Questions on a minibinder for a photopigment expression activator

The surface in question is a mixed one. Strands offer a greasy patch with polar edges, and a neighbouring helix adds acidic residues beside more greasy ones. It belongs to the activator of photopigment and puc expression from Hyphomicrobiales, perhaps one domain of it. The binder is a 77-residue minibinder, and its first two helices cover this surface. Every structure and every verdict on binding here is computed; none is measured.

Target sequence: MYRLFYMSTARRDLEKAEVNRMLAAAALKNSLMGITGAIGYDGERFAQILEGDKNDVTGLMETIRADNRHSGIVIIAEKTVERRIYEGWGMKHMDSLIFDDFESAMADA

Starting binder sequence: SSSAREQRIAELKQKLEDLIQAAKNAKIAVKILARLIRRSDPSEKRKNREVKEAYELAHTTLTRKIRKAKKDLREAQ

A model of the two together, with the target as the first chain:
């Protein structure tokens, strides 16, 4: 099991409704791919954790890098883990972008 | 032509904005990694230090690229 944490800058012209539709579609796609995680968005930045098979997470990360709806991607941390934190969530939406929540998740074994 | 010049200026402005945001994100990543390092076990600490150092270097590189992009934009205007 692999866990990856990244952050990026959202495009300035993205409307909140468009972001919500993007996140809903990603949650469904991730569920079908066996990927779980969480995402935060504060109107300026995305922060996301992805959990799953290493090859699947790495492949999804390549797709994310190519998405022109954000830029400035930084992979902050990645690790092999024994179990998921976000079991049952294709993508859990955090109410706000709070980096401590993502930092706590990445510190967990 | 005027239309071609306007297109180049718009492309240079977008490139500059992208570089500025990448540099900000690299700096934020450095701060997050500093906190994560304090919470990590010893093997994770070394890995996280290496990543933090990579983003510190990336920030330096991006600062240089931002200066060049600003110059290119001034010369195109």
């Amino acid at each position: 099991m692999y866990r990856l944490f990244y952050m990026s800058t959202a495009r300035r012209d993205l409307e909140k409704a468009e972001v919500n539709r993007m996140l809903a579609a990603a949650a469904l796609k991730n569920s079908l791919m066996g990927i779980t995680g969480a995402i935060g968005y504060d109107g300026e930045r995305f922060a996301q954790i992805l959990e799953g098979d290493k090859n699947d997470v790495t492949g999804l990360m390549e797709t994310i890098r190519a998405d022109n709806r954000h830029s400035g991607i930084v992979i902050i941390a990645e690790k092999t883990v024994e179990r998921r934190i976000y079991e049952g969530w294709g993508m859990k939406h955090m109410d706000s972008l709070i980096f401590d929540d993502f930092e706590s998740a990445m510190a967990d074994a | 032509s005027s239309s071609a010049r306007e297109q180049r200026i718009a492309e240079l402005k977008q490139k500059l904005e992208d570089l500025i945001q990448a540099a900000k994100n690299a700096k934020i990543a450095v701060k997050i990694l500093a906190r994560l390092i304090r919470r990590s076990d010893p093997s994770e600490k070394r890995k996280n230090r290496e990543v933090k150092e990579a983003y510190e270097l990336a920030h330096t590189t991006l600062t240089r690229k931002i200066r060049k992009a600003k110059k290119d934009l001034r010369e195109a205007q």

On the binder's first helix, I28, I32, L33 and L36 form a greasy stripe facing target residues such as M7, I76, F99 and M106. Around it, E17 pairs with the target's R12, N25 bonds to several polar groups, and R35 and R39 meet the acidic target helix. Y55, on the second helix, rests against the target's V74. This is the first parent sequence, and each mutant is compared with the parent sequence of its moment.

Q: Take two changes together: A to N at position 22, on helix 1, and Y to W at position 55, on helix 2. How does the mutant fare?
A: It ranks lower, and the parent sequence stays. Y55 packs on the target's V74 and its side chain bonds to the backbone of I75, while A22 has no steady contact. The model places neither new residue reliably. The bulkier W may fit poorly, but the pair cannot be separated.

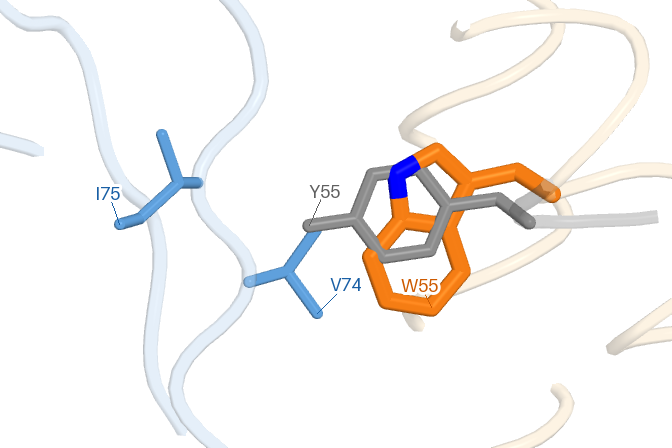
Y55W beside the target's V74 and I75, with the old side chain gray, the new one orange and the target's residues blue. These views use one predicted model apiece and draw its polar contacts as dashes; the description keeps to bonds found in a majority of the models.

Q: Now three changes on helix 1: Q to N at position 21, N to H at position 25, and R to L at position 39. What follows?
A: The modelled interaction gets much weaker, so the parent sequence is kept. Q21 bonds to T9; N25 bonds to T9, R45 and the backbone of G72; R39 pairs with D100 and E103. No trustworthy placement replaces these. Loss of the positive charge at 39 probably contributes, though the mutant does not isolate it.

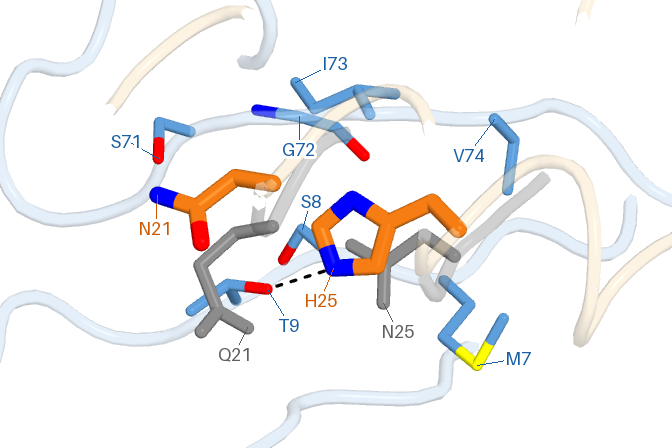
Q21N and N25H near the target's M7, S8, T9, S71, G72, I73 and V74.

Q: What if E becomes K at position 17, R becomes E at position 39, and E becomes D at position 44, near the start of helix 2?
A: This is computed to be strongly unfavorable, and the parent sequence stands. E17 has a salt bridge with the target's R12, and R39 has two with D100 and E103; E44 only grazes K79. The first two changes set like charges against each other, a likely reason for the fall, although the new pose is too uncertain to read.

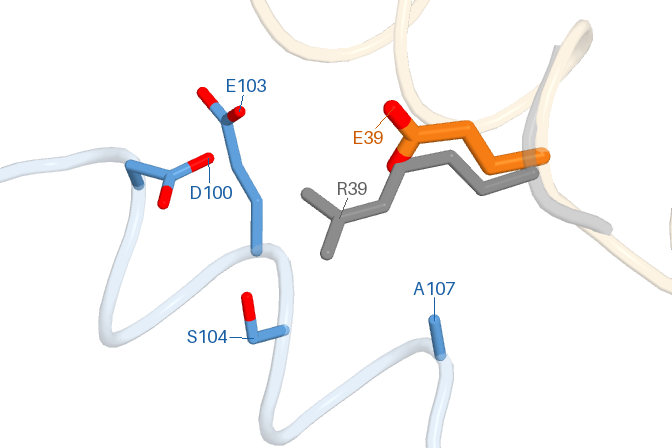
R39E laid onto the earlier design's pose, near the target's D100, E103, S104 and A107.

Q: Consider E to D at position 17, Q to I at position 21, and R to Y at position 35, all on helix 1. Does the interface tolerate them?
A: The mutant ranks far lower and is not carried forward. E17 pairs with R12, Q21 bonds to T9, and R35 pairs with E103. D keeps the charge at 17, but I cannot offer the hydrogen bond Q21 makes, which may be part of the trouble. With no reliable pose, the blame stays shared.

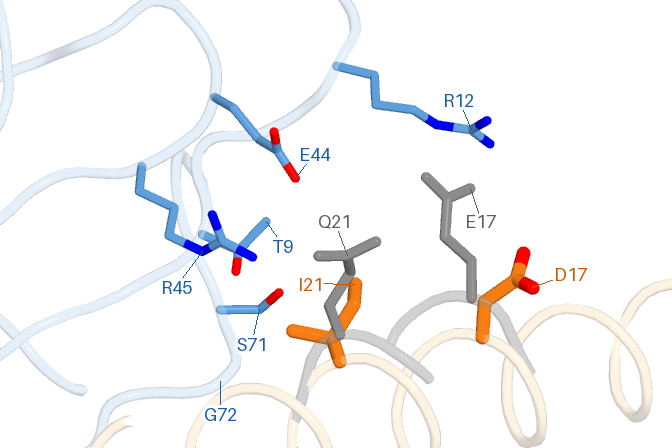
E17D and Q21I near the target's T9, R12, E44, R45, S71 and G72.

Q: A single change next: E to Q at position 44. What does removing that charge do?
A: Hardly anything: the mutant ranks level with the parent sequence, which is retained. E44 lightly touches the target's K79, and Q44 lightly touches E78 and K79. Elsewhere R39 loses its salt bridge with E103. A contact this slight probably has little to give up.

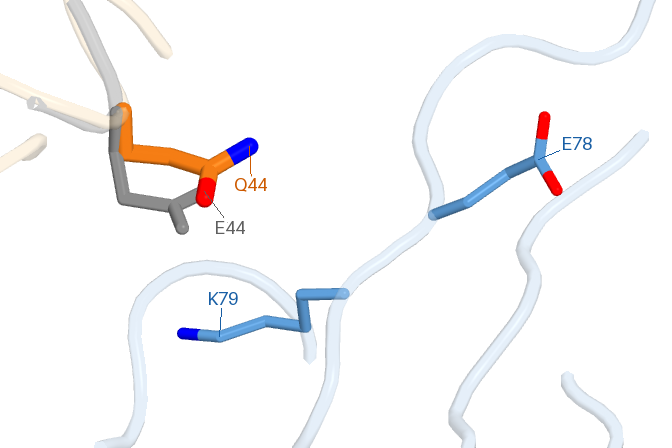
E44Q beside the target's E78 and K79.

Q: At two positions on helix 1, N becomes A at position 25 and L becomes F at position 33. What is the verdict?
A: The modelled interaction is far weaker, and the parent sequence remains. N25 packs on M7 and V74 and bonds to T9, R45 and the backbone of G72; L33 packs on I76. A has no polar side chain to renew those bonds, a plausible cause, but F33 could also be at fault, and neither is confidently placed.

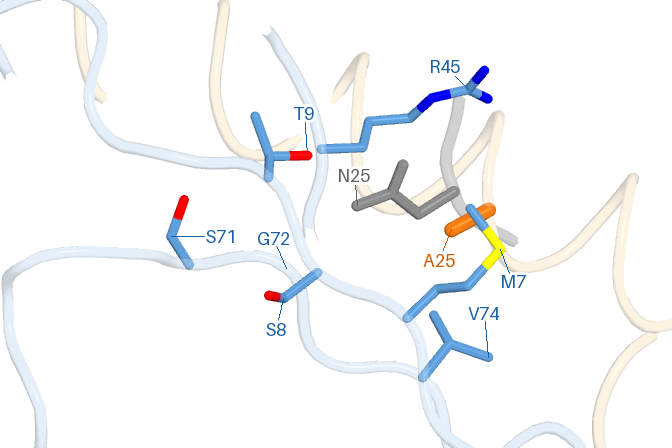
N25A near the target's M7, S8, T9, R45, S71, G72 and V74.

Q: Suppose S replaces N at position 25, along with D to E at position 18 and K to A at position 47, on helix 2. Is a small polar group enough?
A: This mutant is computed to be unfavorable, so nothing is carried forward. S25 keeps the bond to R45 but loses those to T9 and G72 and the packing on M7 and V74. Its smaller size probably explains that. Position 18 has no steady contact before or after, and K47 gives up only faint touches on E78 and K79.

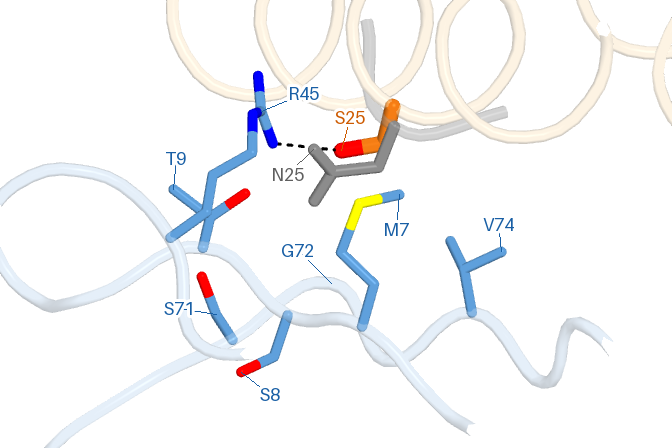
N25S near the target's M7, S8, T9, R45, S71, G72 and V74.

Q: Here R to E at position 39 stands alone. What does reversing this one charge do?
A: The mutant ranks far lower, and the parent sequence is unchanged. R39 holds salt bridges with the target's D100 and E103 and also meets S104. E39 has no dependable pose, but a negative charge facing two acids should repel them. Here, a single change accounts for the whole loss.

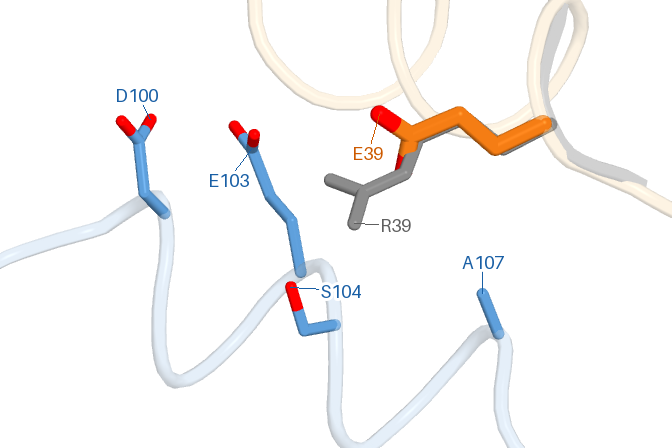
R39E near the target's D100, E103, S104 and A107.

Q: Two changes on helix 2 come together: E to D at position 44 and N to Y at position 48. What happens?
A: The modelled interaction gets stronger, and both changes enter the parent sequence. D44 forms a salt bridge with K79, which E44 only grazes. N48 has no steady contact, whereas Y48 packs on A77 and its side chain bonds to the backbone of M106. Y's larger ring likely helps it reach the target, but the two shares of the gain are not separated.

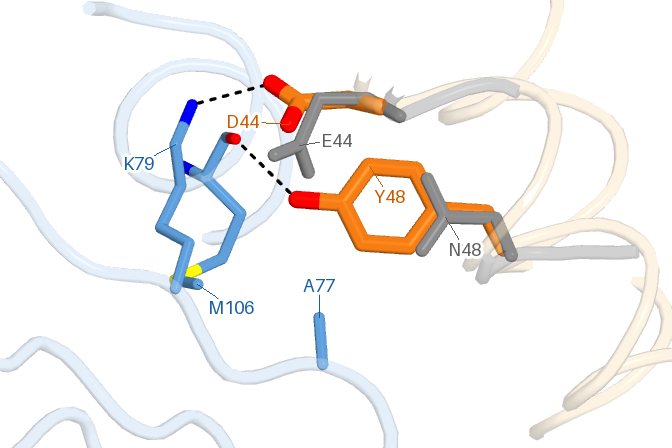
E44D and N48Y near the target's A77, K79 and M106.

Q: From this new parent sequence, R goes to N at position 35 and Y to R at position 48. Which way does the ranking move?
A: Neither way to speak of; the mutant ranks about the same and is not adopted. N35 swaps the salt bridge with E103 for a hydrogen bond and still packs there. R48 keeps the bond to the backbone of M106, loses the packing on A77, and lies near the like-charged K79. The bonds that remain may offset what is lost.

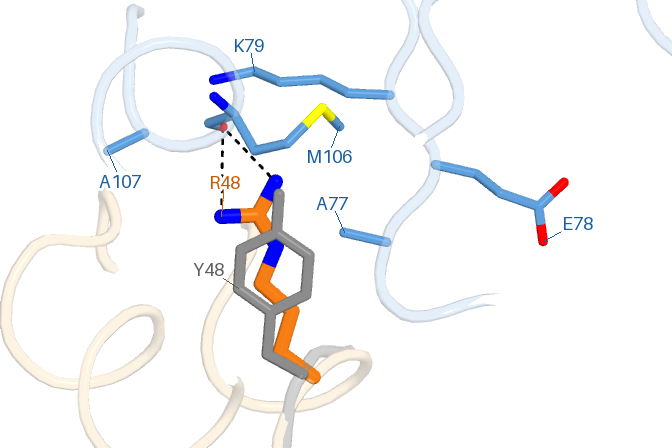
Y48R near the target's A77, E78, K79, M106 and A107.

Q: What does K to Q at position 24, on helix 1, change?
A: Its computed effect is neutral, and the parent sequence stays. K24 only brushes the target's R45, and Q24 has no steady contact. N25 also loses its bond to R45 in this model. K24 probably adds little, since it carries the same charge as R45.

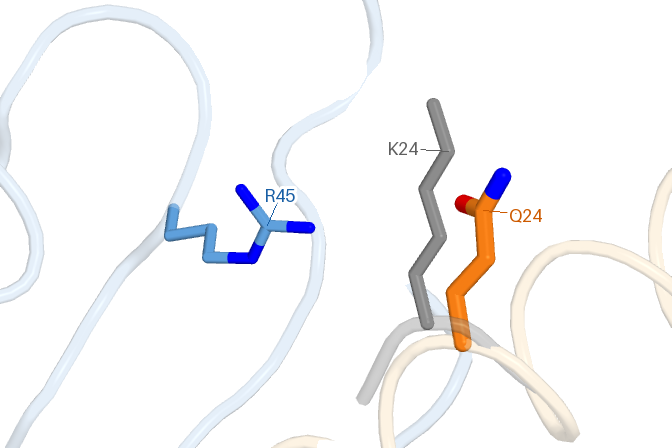
K24Q near the target's R45.

Q: Three milder swaps now: I to M at position 28, K to N at position 47, and Y to F at position 55. Do they pass?
A: They rank lower as a set, so the parent sequence holds. M28 still packs on M7, R45 and F99. N47 keeps only a light touch on E78, and F55 keeps its packing on V74 and I75 but, without a hydroxyl, loses the bond to the backbone of I75. That lost bond is one possible reason, not a proven one.

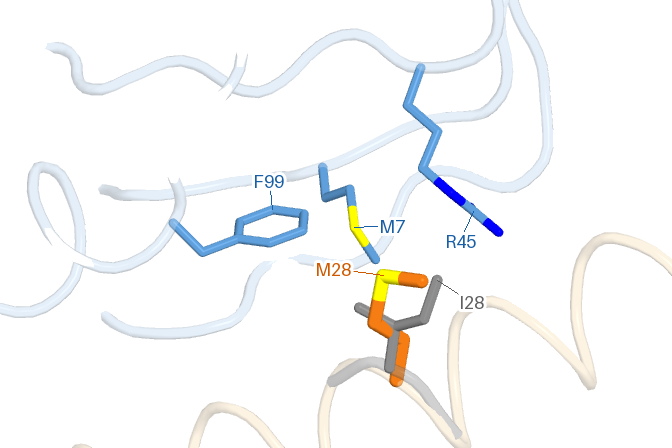
I28M near the target's M7, R45 and F99.

Q: What of E to Y at position 17, R to T at position 39, and Y to E at position 48?
A: The modelled interaction becomes far weaker, and the parent sequence is kept. E17 pairs with R12, R39 pairs with D100 and E103, and Y48 packs on A77 and bonds to the backbone of M106. Two charged partnerships lose their binder half, which likely hurts, but no new contact can be read with confidence.

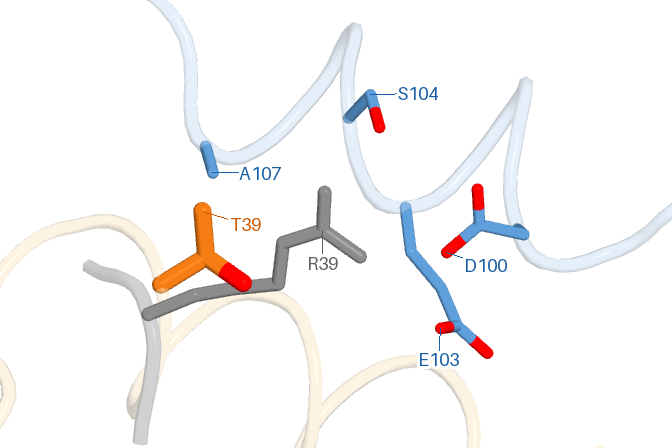
R39T laid onto the earlier design's pose, near the target's D100, E103, S104 and A107.

Q: Helix 1 turns greasier or smaller at three points: Q to F at position 21, N to M at position 25, and L to V at position 36. Does this suit the target?
A: The set is computed to be strongly unfavorable, and it is dropped. Q21 and N25 bond to polar target groups, including T9, and L36 packs on M106 and A107. F and M cannot replace those side-chain hydrogen bonds, a likely part of the loss. The placement is unreliable, and V36 may matter too.

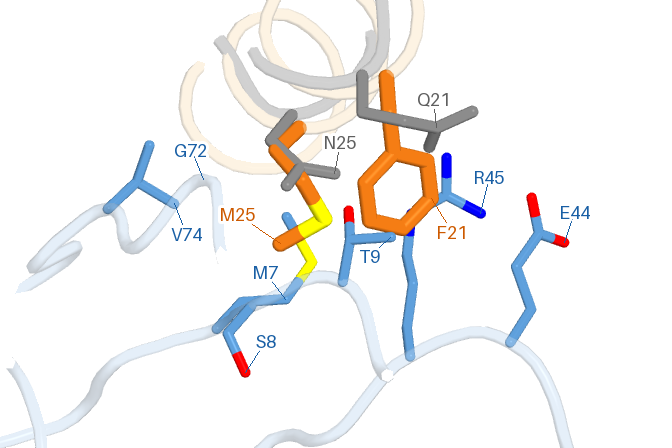
Q21F and N25M laid onto the earlier design's pose, near the target's M7, S8, T9, E44, R45, G72 and V74.

Q: Another trio: Q to H at position 21, K to E at position 24, and Y to F at position 55. Where does it land?
A: It ranks higher, and all three changes join the parent sequence. H21 still packs on T9 and trades its bond there for one to S71. E24 gains a salt bridge with R45, despite sitting near the target's E44. F55 keeps its packing and loses its hydrogen bond. The opposite charge at 24 probably helps, though the trio shares the credit.

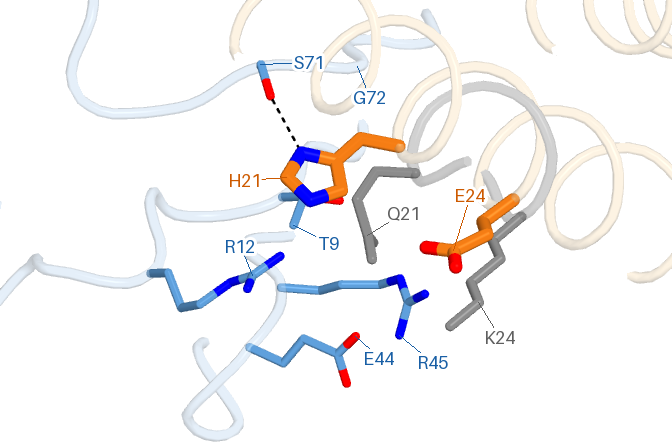
Q21H and K24E near the target's T9, R12, E44, R45, S71 and G72.

Q: On helix 2, V becomes T at position 51. Does so small a change register?
A: Yes, the modelled interaction gets stronger, and T51 is carried forward. The contacts do not explain it: V51 and T51 both touch the target's I76 only lightly.

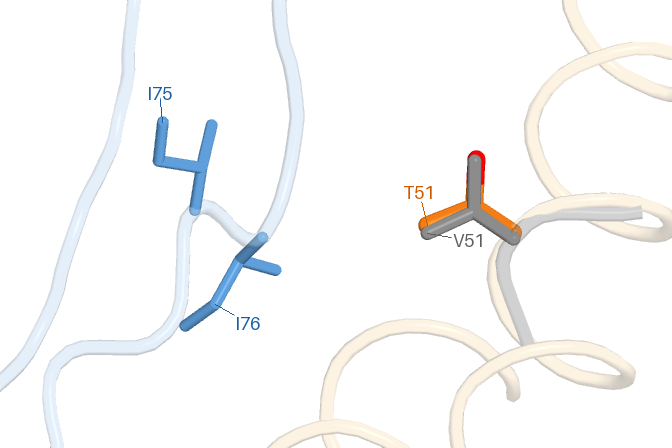
V51T near the target's I75 and I76.

Q: R to Q at position 35 removes a charge facing the acidic helix. What is the result?
A: There is no real shift in rank, and the parent sequence remains. Q35 still packs on E103 without the salt bridge. A29 now packs on I76, and K47 bonds to the backbone of E78. These gains may balance the lost charge pair.

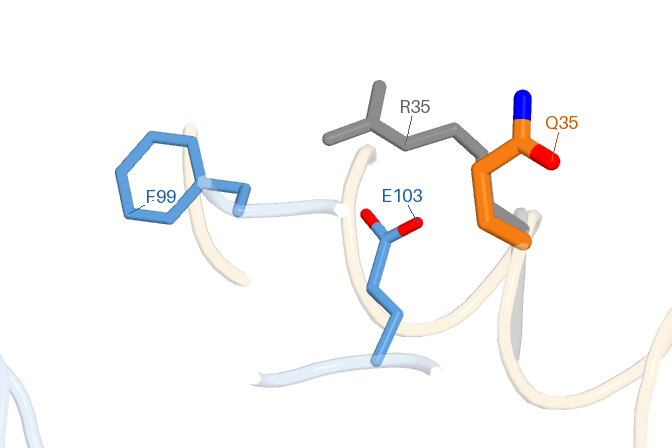
R35Q near the target's F99 and E103.

Q: Finally, Y goes to K at position 48. Can a flexible charged chain stand in for the ring?
A: This mutant is computed to be unfavorable, and the parent sequence is retained. K48 has no steady contact, so the packing on A77 and the bond to the backbone of M106 vanish. D44 also loses its salt bridge with K79, and R39 its packing on E103. Like charge near K79 may disfavor K48; new packing by A29 on V74 does not make up the difference.

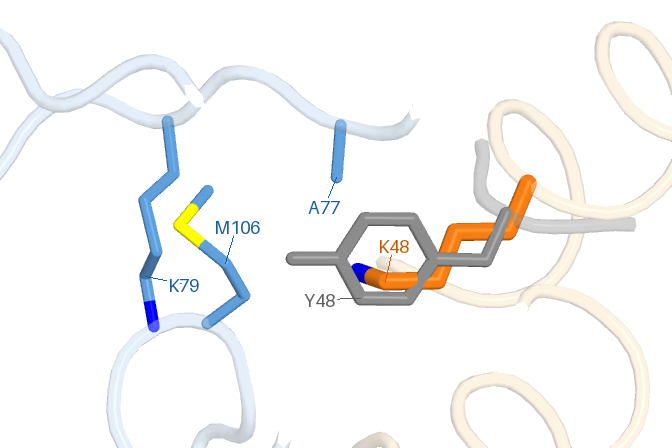
Y48K near the target's A77, K79 and M106.

The best design is therefore the parent sequence that gained T51. It carries D44, Y48, H21, E24, F55 and T51, and is predicted to rank far higher than the starting binder.

Final binder sequence: SSSAREQRIAELKQKLEDLIHAAENAKIAVKILARLIRRSDPSDKRKYRETKEAFELAHTTLTRKIRKAKKDLREAQ

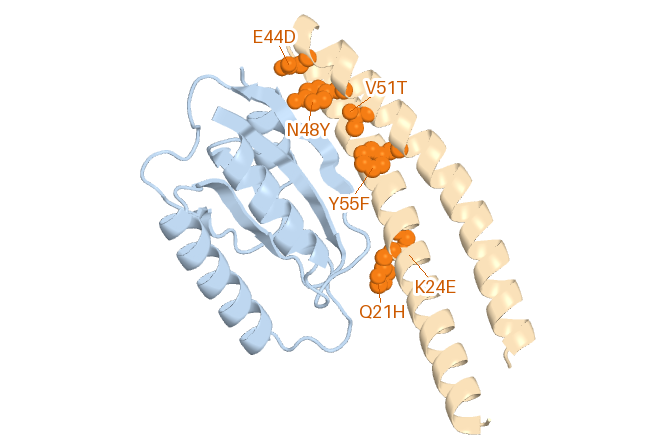
The whole final complex, target pale blue and binder pale orange, with the changed side chains as orange spheres.

What, then, does this target want from a binder? The predictions favor a positive charge at position 39, facing D100 and E103; reversing it alone is severely unfavorable. Position 35 is more forgiving, since Q alone is neutral there. At 25, N is favored for its polar contacts: H, A, S and M all appear in losing mutants, though never alone. The greasy residues at 28, 32, 33 and 36 suit I76, F99 and M106, but no change there is tested alone.

At 48, an aromatic Y is favored over K, while R is tolerated in one pair. Position 55 accepts F, and W appears only in a losing pair. An acid at 24 suits R45 and D at 44 suits K79, both learned from combined changes. H at 21 belongs to a favorable trio, while N, I and F there occur only in losing ones. An acid at 17 suits R12, yet E to D sits in a failed trio, so its length may matter. T at 51 is favored without a visible reason. Above all, the predictions advise against negative charge at 39 and against giving up the polar contacts around 25.